Fitting an antibody to a corrinoid protein's helical face

A methionine, with its flexible, oily side chain, lies among the helices that form this binding site on the B12-binding N-terminal domain of monomethylamine corrinoid protein 1 from Methanosarcina acetivorans. The binder is an antibody Fv. All structures and outcomes here, whether gains, losses or ties, are computational predictions rather than measurements.

Target: MANQEIFDKLTNAIATQNVAGCAQLAQEALDAGISPLDIITKGLSPGMKIIGDKFEAAEVFLPQIMMSAKAMEAAMKVLTPELEKTKVEGE

Starting design: VH: EVTLKESGPALVKPTQTLTLTCTFSGFSLSPGFYFFGWIRQPPGKALEWLANIFSRDVKEYNPSLKNRLTISKDTSKNQVVLTMTNMDPVDTATYYCARAVGMDDTVWGQGTMVTVSS VL: DIQMTQSPSSLSASVGDRVTITCLASEDINGFLAWYQQKPGKAPKLLIYAADNLKSGVPSRFSGSGSGTDYTLTISSLQPEDFATYYCQQYFGRWITFGGGTKVEIK

Modelled complex:
Amino acid sequence: MANQEIFDKLTNAIATQNVAGCAQLAQEALDAGISPLDIITKGLSPGMKIIGDKFEAAEVFLPQIMMSAKAMEAAMKVLTPELEKTKVEGE
Amino acid sequence: EVTLKESGPALVKPTQTLTLTCTFSGFSLSPGFYFFGWIRQPPGKALEWLANIFSRDVKEYNPSLKNRLTISKDTSKNQVVLTMTNMDPVDTATYYCARAVGMDDTVWGQGTMVTVSS
Amino acid sequence: DIQMTQSPSSLSASVGDRVTITCLASEDINGFLAWYQQKPGKAPKLLIYAADNLKSGVPSRFSGSGSGTDYTLTISSLQPEDFATYYCQQYFGRWITFGGGTKVEIK
């Protein structure tokens, strides 16, 4: 699976509040050899930007942003052990 | 485990600017990942939401106080900072910071009392 | 701005009583309502989220119900440790608002 394809799936899972799917995709990305930092910066963070832009535009409100944050947390629970193994330097 | 602690002056004179800092323990902030907020409570009165911040670029303020409030965060220091200008005795309250991931996972600080008087 | 009107402002009840607190929103908040318990000198503690979901570790005598604009917190059998002030809070809109609070006194 191409790295951009899995990054796009991670981004979409965050932006659409897919909590369980986001955790699964984070694990799939790790299994594909993608670094935890790349998963965060190229997959997860762009999803949070999309939902944040929608919030600013009044297209979504607090419930959607909170659930997207929940999806982010679920992915981070998968990624944090790997970040600790690779010498975490902040998020 | 994540914990939060508010810090700032206990006494502020009218017209001065209040600066409150919320410091997190447990782990570093990650970009755009956590909903942080400030809430206040005047003695014997109801809770009043002041501001929240989701990421460096996404912030909201209580519209009745918007021109007096600024919220920011510094991920390198694990801090969220609130400033409130032109303090008045009616602003005397306990100020809380809080962090939420979904509504089901919220953490509140213990609160800090701020008295505004001459 | 979504106004939350909470009633009653205070009540007295005996241990074992069923206690009901209501919260009315000025517009439909689609079930995005939380209930908090606050004891003197302490930060609020979340009891209920999304109108009827019990927070983990909260005793089952607490329950929430309602939809649209009308929401209710029920304590099925009041206990001495339930003496506190209770707040509703909507999180549907662009900003958060709280109800005025209900002080529960045990007689």

Numbering runs sequentially along each chain. That methionine, target M66, initially meets heavy F35 and M103. Heavy D104 forms a salt bridge with target K70, and light G93 shares a backbone hydrogen bond with target L62. Each candidate builds on the running best and is compared with it.

Problem: What does heavy P31→T / heavy R56→I / light R94→L do?

Solution: It scores above the start and becomes the running best. Heavy I56 finds target M48, and heavy F33 gains target M48, I65 and A69. Light L94 trades hydrogen bonds to the target backbone for contact with target A58. Broader nonpolar packing may explain the gain, but no single change can claim it.

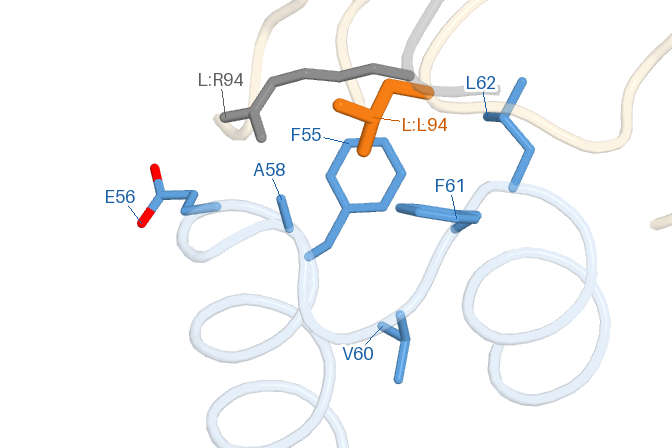
Light R94→L near target F55, A58 and F61, with the old side chain gray, the new orange and the target blue. In every panel, a dashed line is a polar contact in that particular model; the text follows the consensus of the predictions, so the two can differ.

Problem: How does heavy V58→I / heavy V101→K / light F92→G fare?

Solution: It scores about level and is set aside. Heavy K101 makes a salt bridge with target E73 but gives up valine's contacts with target A69 and K70. Heavy I58 keeps the same neighbors.

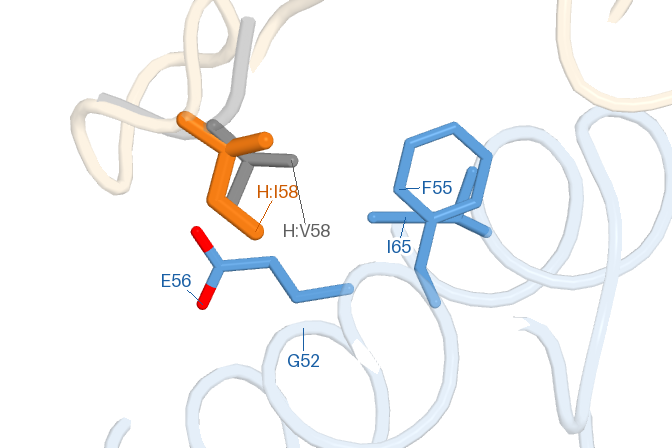
Heavy V58→I beside target G52, F55 and E56.

Problem: What about heavy V101→R / heavy M103→F?

Solution: The calculation disfavors it. The phenylalanine extends beyond target M66 to P63 and M67, while heavy F35 loses target M66. The arginine pairs with target E73 but sits near target K70 and K77, whose positive charges may repel it.

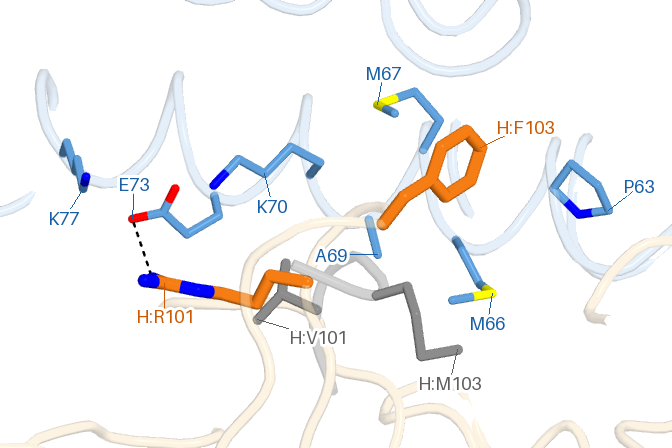
Heavy V101→R / heavy M103→F among target M66, K70, E73 and K77.

Problem: Where does heavy I56→M / light Y91→M land?

Solution: It roughly ties, so the running best stays. Light M91 rests against target M66, which tyrosine only grazes, but heavy position 56 lets go of target M48. The effects may cancel.

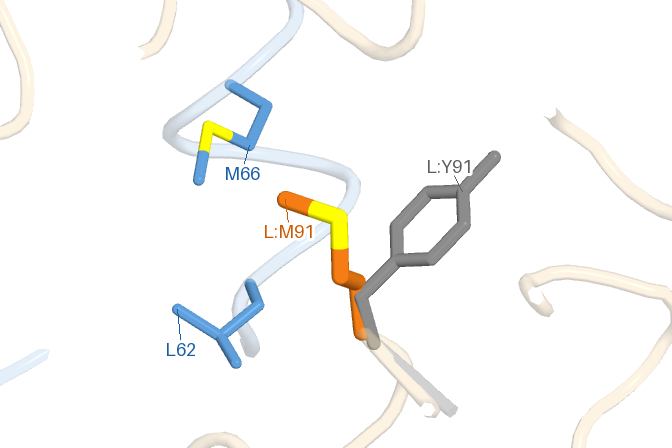
Light Y91→M next to target L62 and M66.

Problem: What follows from heavy G102→I / heavy M103→L / light L94→K?

Solution: This candidate comes out behind in the prediction. Heavy I102 takes up target M66 as heavy position 103 shifts to target K70. Light K94 bonds to the target backbone but loses target A58, and heavy F33 leaves target M48, I65 and A69. The rearranged packing may fit less well.

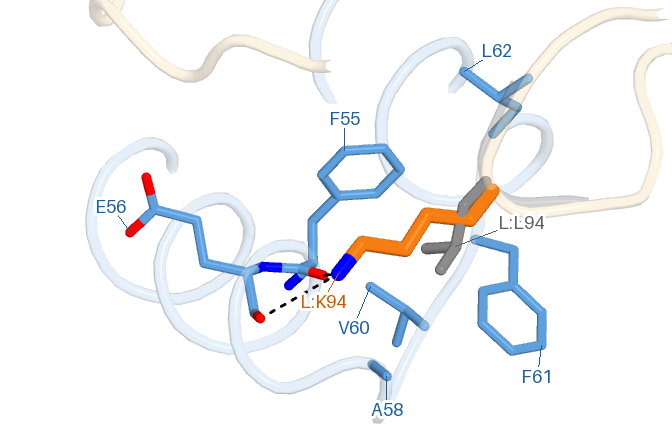
Light L94→K near target F55, E56 and F61.

Problem: How does heavy I56→M / heavy M103→V / light F92→I compare?

Solution: It scores below the running best. Heavy position 56 moves from target M48 to K49, and the short heavy V103 hardly reaches target M66. Losing close contact at both methionines is a plausible cost.

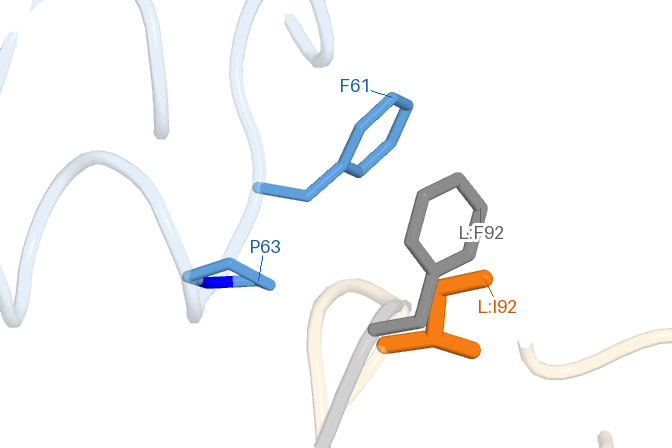
Light F92→I beside target F61 and P63.

Problem: What does heavy V101→W do alone?

Solution: The prediction is essentially unchanged, and valine stays. Tryptophan lies against target M66 instead of A69, K70 and E73, while heavy R99 pairs with target E73. The interface seems to absorb the bulk by rearranging.

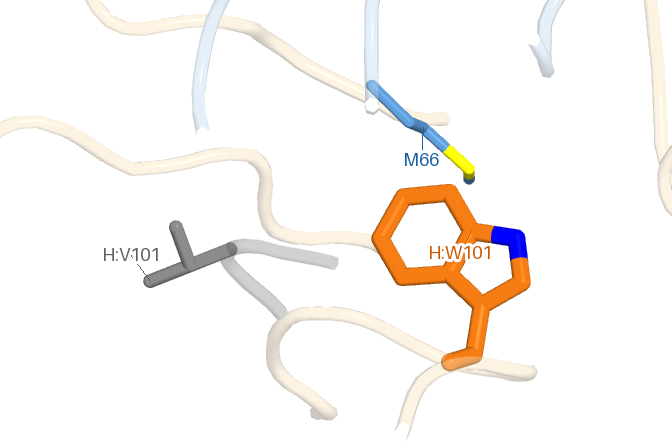
Heavy V101→W at target M66, with the old binder overlaid on the new pose.

Problem: And heavy D104→Y / light G93→L?

Solution: The pair is disfavored by the calculation. Light L93 keeps the backbone bond and adds target F61. Heavy Y104 touches target M67 and K70 but cannot replace aspartate's salt bridge, a possible reason for the drop.

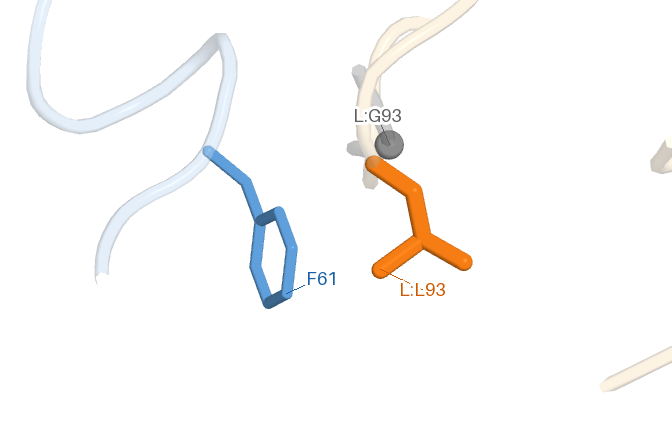
Light G93→L next to target F61.

Problem: What happens with heavy F35→M?

Solution: It comes out slightly ahead in the prediction and is kept. Methionine retains target M66 and releases target L62. A flexible chain may sit more comfortably than a ring, though the contacts alone do not explain the gain.

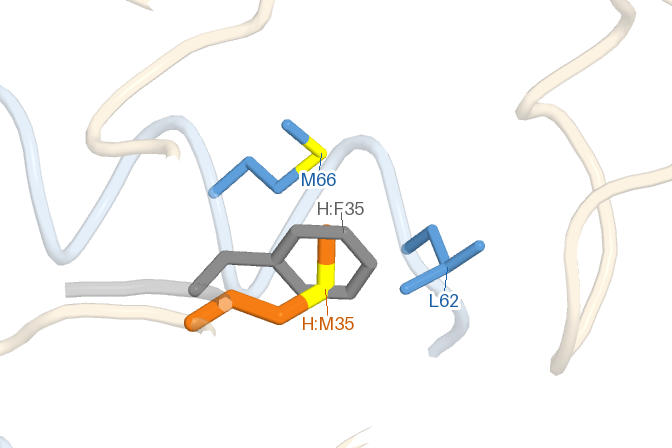
Heavy F35→M near target L62 and M66.

Problem: How does heavy M35→V / heavy A100→I perform?

Solution: It scores far below the running best. Heavy V35 loses target M66 and only brushes target I65, although heavy I100 now presses on target M66. Too little reach at 35, too much bulk at 100, or both could be responsible.

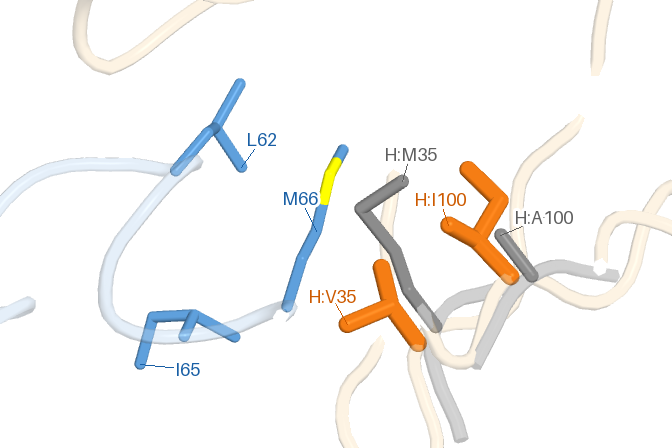
Heavy M35→V / heavy A100→I around target L62, I65 and M66.

Problem: What comes of heavy V101→R / light F32→Y / light L94→K?

Solution: The candidate falls behind in the prediction. Light Y32 keeps target P63, and light K94 adds bonds to the target backbone. Heavy R101 gains a salt bridge with target E73 but leaves target A69 and K70, so the new polar contacts may not repay the lost packing.

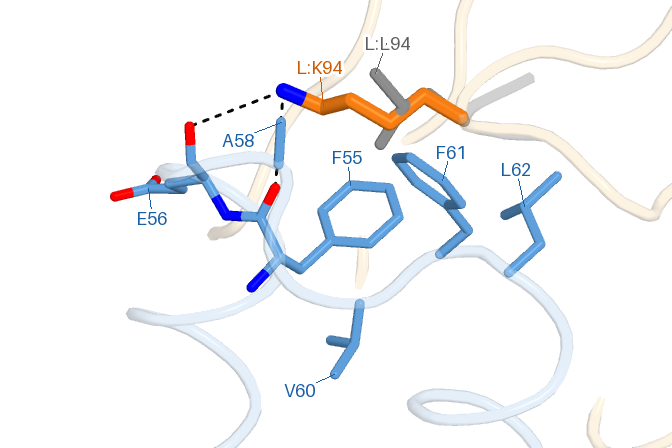
Light L94→K beside target F55, E56 and A58.

Problem: Where does heavy V101→H / light I96→L place?

Solution: It scores below the running best. Light L96 closes in on target L62, and histidine hydrogen-bonds to target E73. However, heavy positions 101 and 33 both lose target A69, which may matter more.

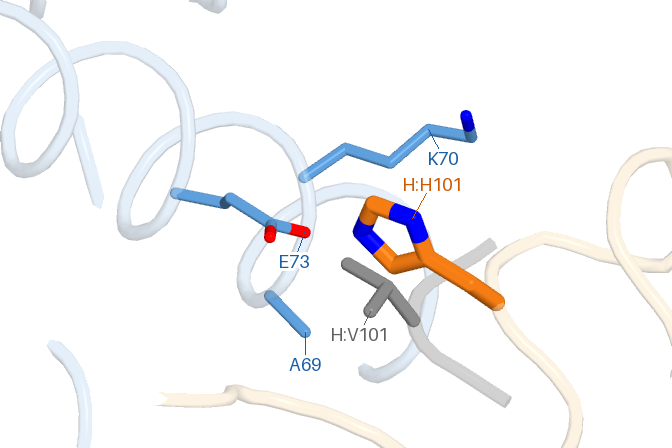
Heavy V101→H near target A69, K70 and E73.

Problem: What about heavy V58→I / light F92→G?

Solution: The calculation slightly favors it, and both changes carry forward. Isoleucine offers a little more bulk to the same target G52, F55 and E56, while light I96 settles onto target L62. The earlier tie hints that heavy K101 masks this benefit, though heavy position 35 also differs between the comparisons.

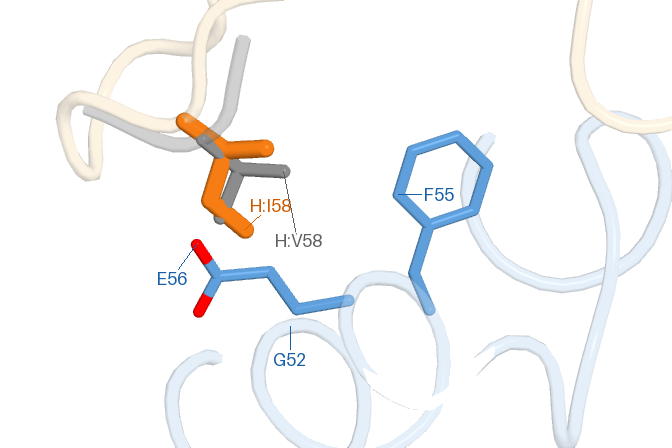
Heavy V58→I against target G52, F55 and E56.

Problem: What is the effect of heavy A100→T / heavy T106→I?

Solution: It scores slightly above the running best and replaces it. Heavy position 100 still only skims target M66, and heavy 106 has no lasting target contact either way. The contacts leave this gain unexplained.

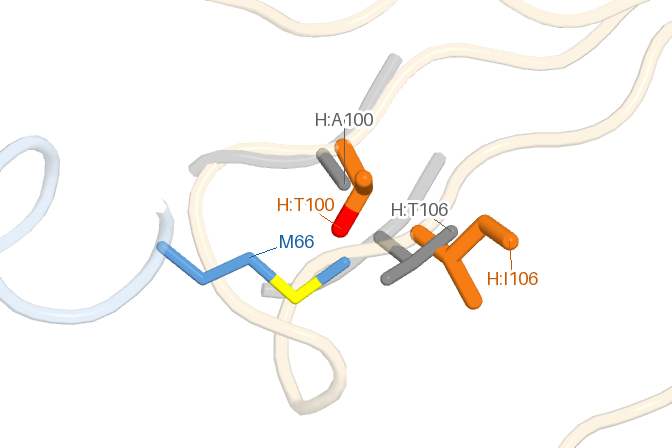
Heavy A100→T / heavy T106→I with target M66.

Problem: How does heavy I58→K / light F32→D turn out?

Solution: It is a computed draw and is not kept. Lysine forms salt bridges with target D53 and E56 but loses target F55, perhaps an even trade. Light D32 still meets target P63.

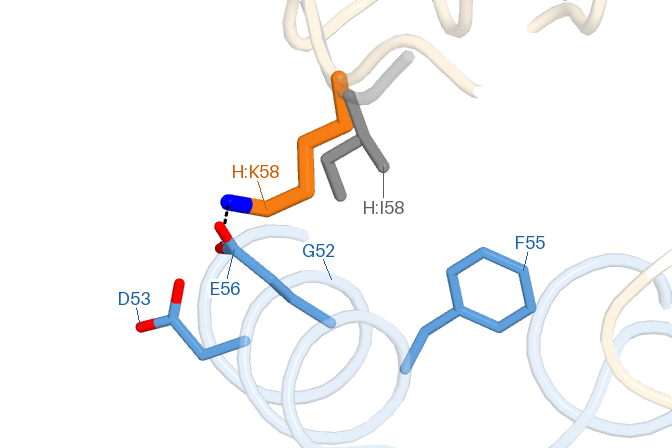
Heavy I58→K near target D53, F55 and E56.

Problem: What does heavy E60→M / heavy V101→H bring?

Solution: The calculation disfavors the pair. Heavy M60 adds target L62, but histidine keeps only target E73 of valine's partners. Heavy F33 also leaves target M48, I65 and A69, again suggesting a packing cost.

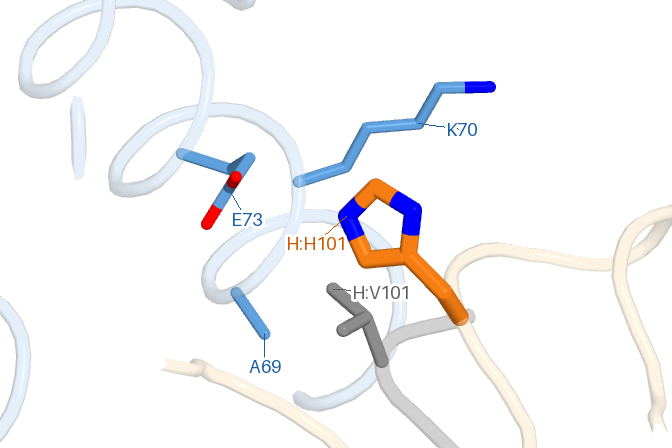
Heavy V101→H beside target A69, K70 and E73.

Problem: How does light G92→F / light L94→R fare?

Solution: It edges slightly ahead in the prediction and is kept, restoring two starting residues. Arginine gives up target A58 but hydrogen-bonds to the backbone of target F55, and light F92 brushes target L62. Heavy D105 also gains a salt bridge with target K70. Neither change is isolated, but the result suggests light L94 is not essential to the first candidate's gain.

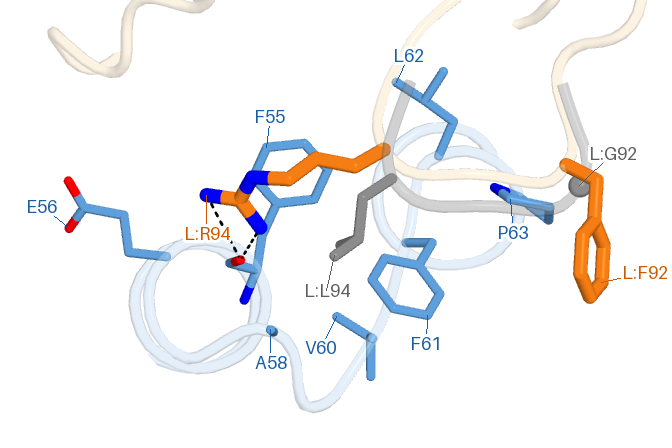
Light G92→F / light L94→R near target F55, F61, L62 and P63.

This candidate is the overall best and scores far above the start. It carries heavy P31→T / F35→M / R56→I / V58→I / A100→T / T106→I with the original light chain.

Final design: VH: EVTLKESGPALVKPTQTLTLTCTFSGFSLSTGFYMFGWIRQPPGKALEWLANIFSIDIKEYNPSLKNRLTISKDTSKNQVVLTMTNMDPVDTATYYCARTVGMDDIVWGQGTMVTVSS VL: DIQMTQSPSSLSASVGDRVTITCLASEDINGFLAWYQQKPGKAPKLLIYAADNLKSGVPSRFSGSGSGTDYTLTISSLQPEDFATYYCQQYFGRWITFGGGTKVEIK

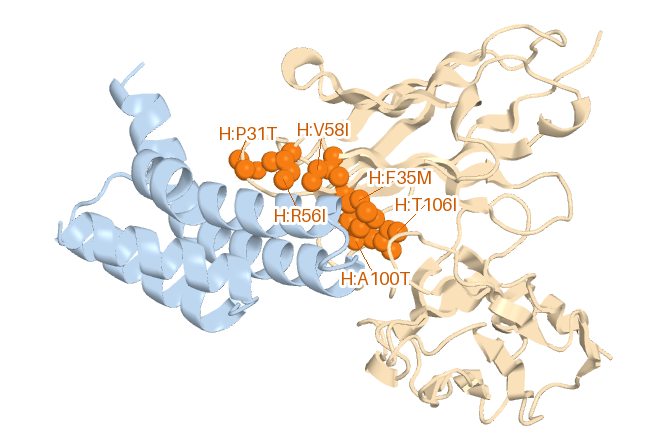
The final complex, with the target pale blue, the binder pale orange and side chains that differ from the start as orange spheres.

Against this target, the predictions favor broad nonpolar packing with a few polar anchors. Methionines at heavy 35 and 103 suit target M66. Aromatic heavy F33 and F54 cover target M48, F55, I65 and A69, heavy I58 lies over target G52 and F55, and compact heavy V101 fits beside target A69. For anchors, the predictions favor acidic heavy D104 and D105 at target K70, the light G93 backbone at target L62, and light R94 along target F55 and F61.

They argue against replacing heavy M103, removing the charge at heavy 104, or shortening heavy 35 while enlarging heavy 100, although each warning comes from combined changes. Reaching for target E73 with lysine, arginine or histidine at heavy 101 never comes out ahead, so the favored choice there is to keep valine and its packing.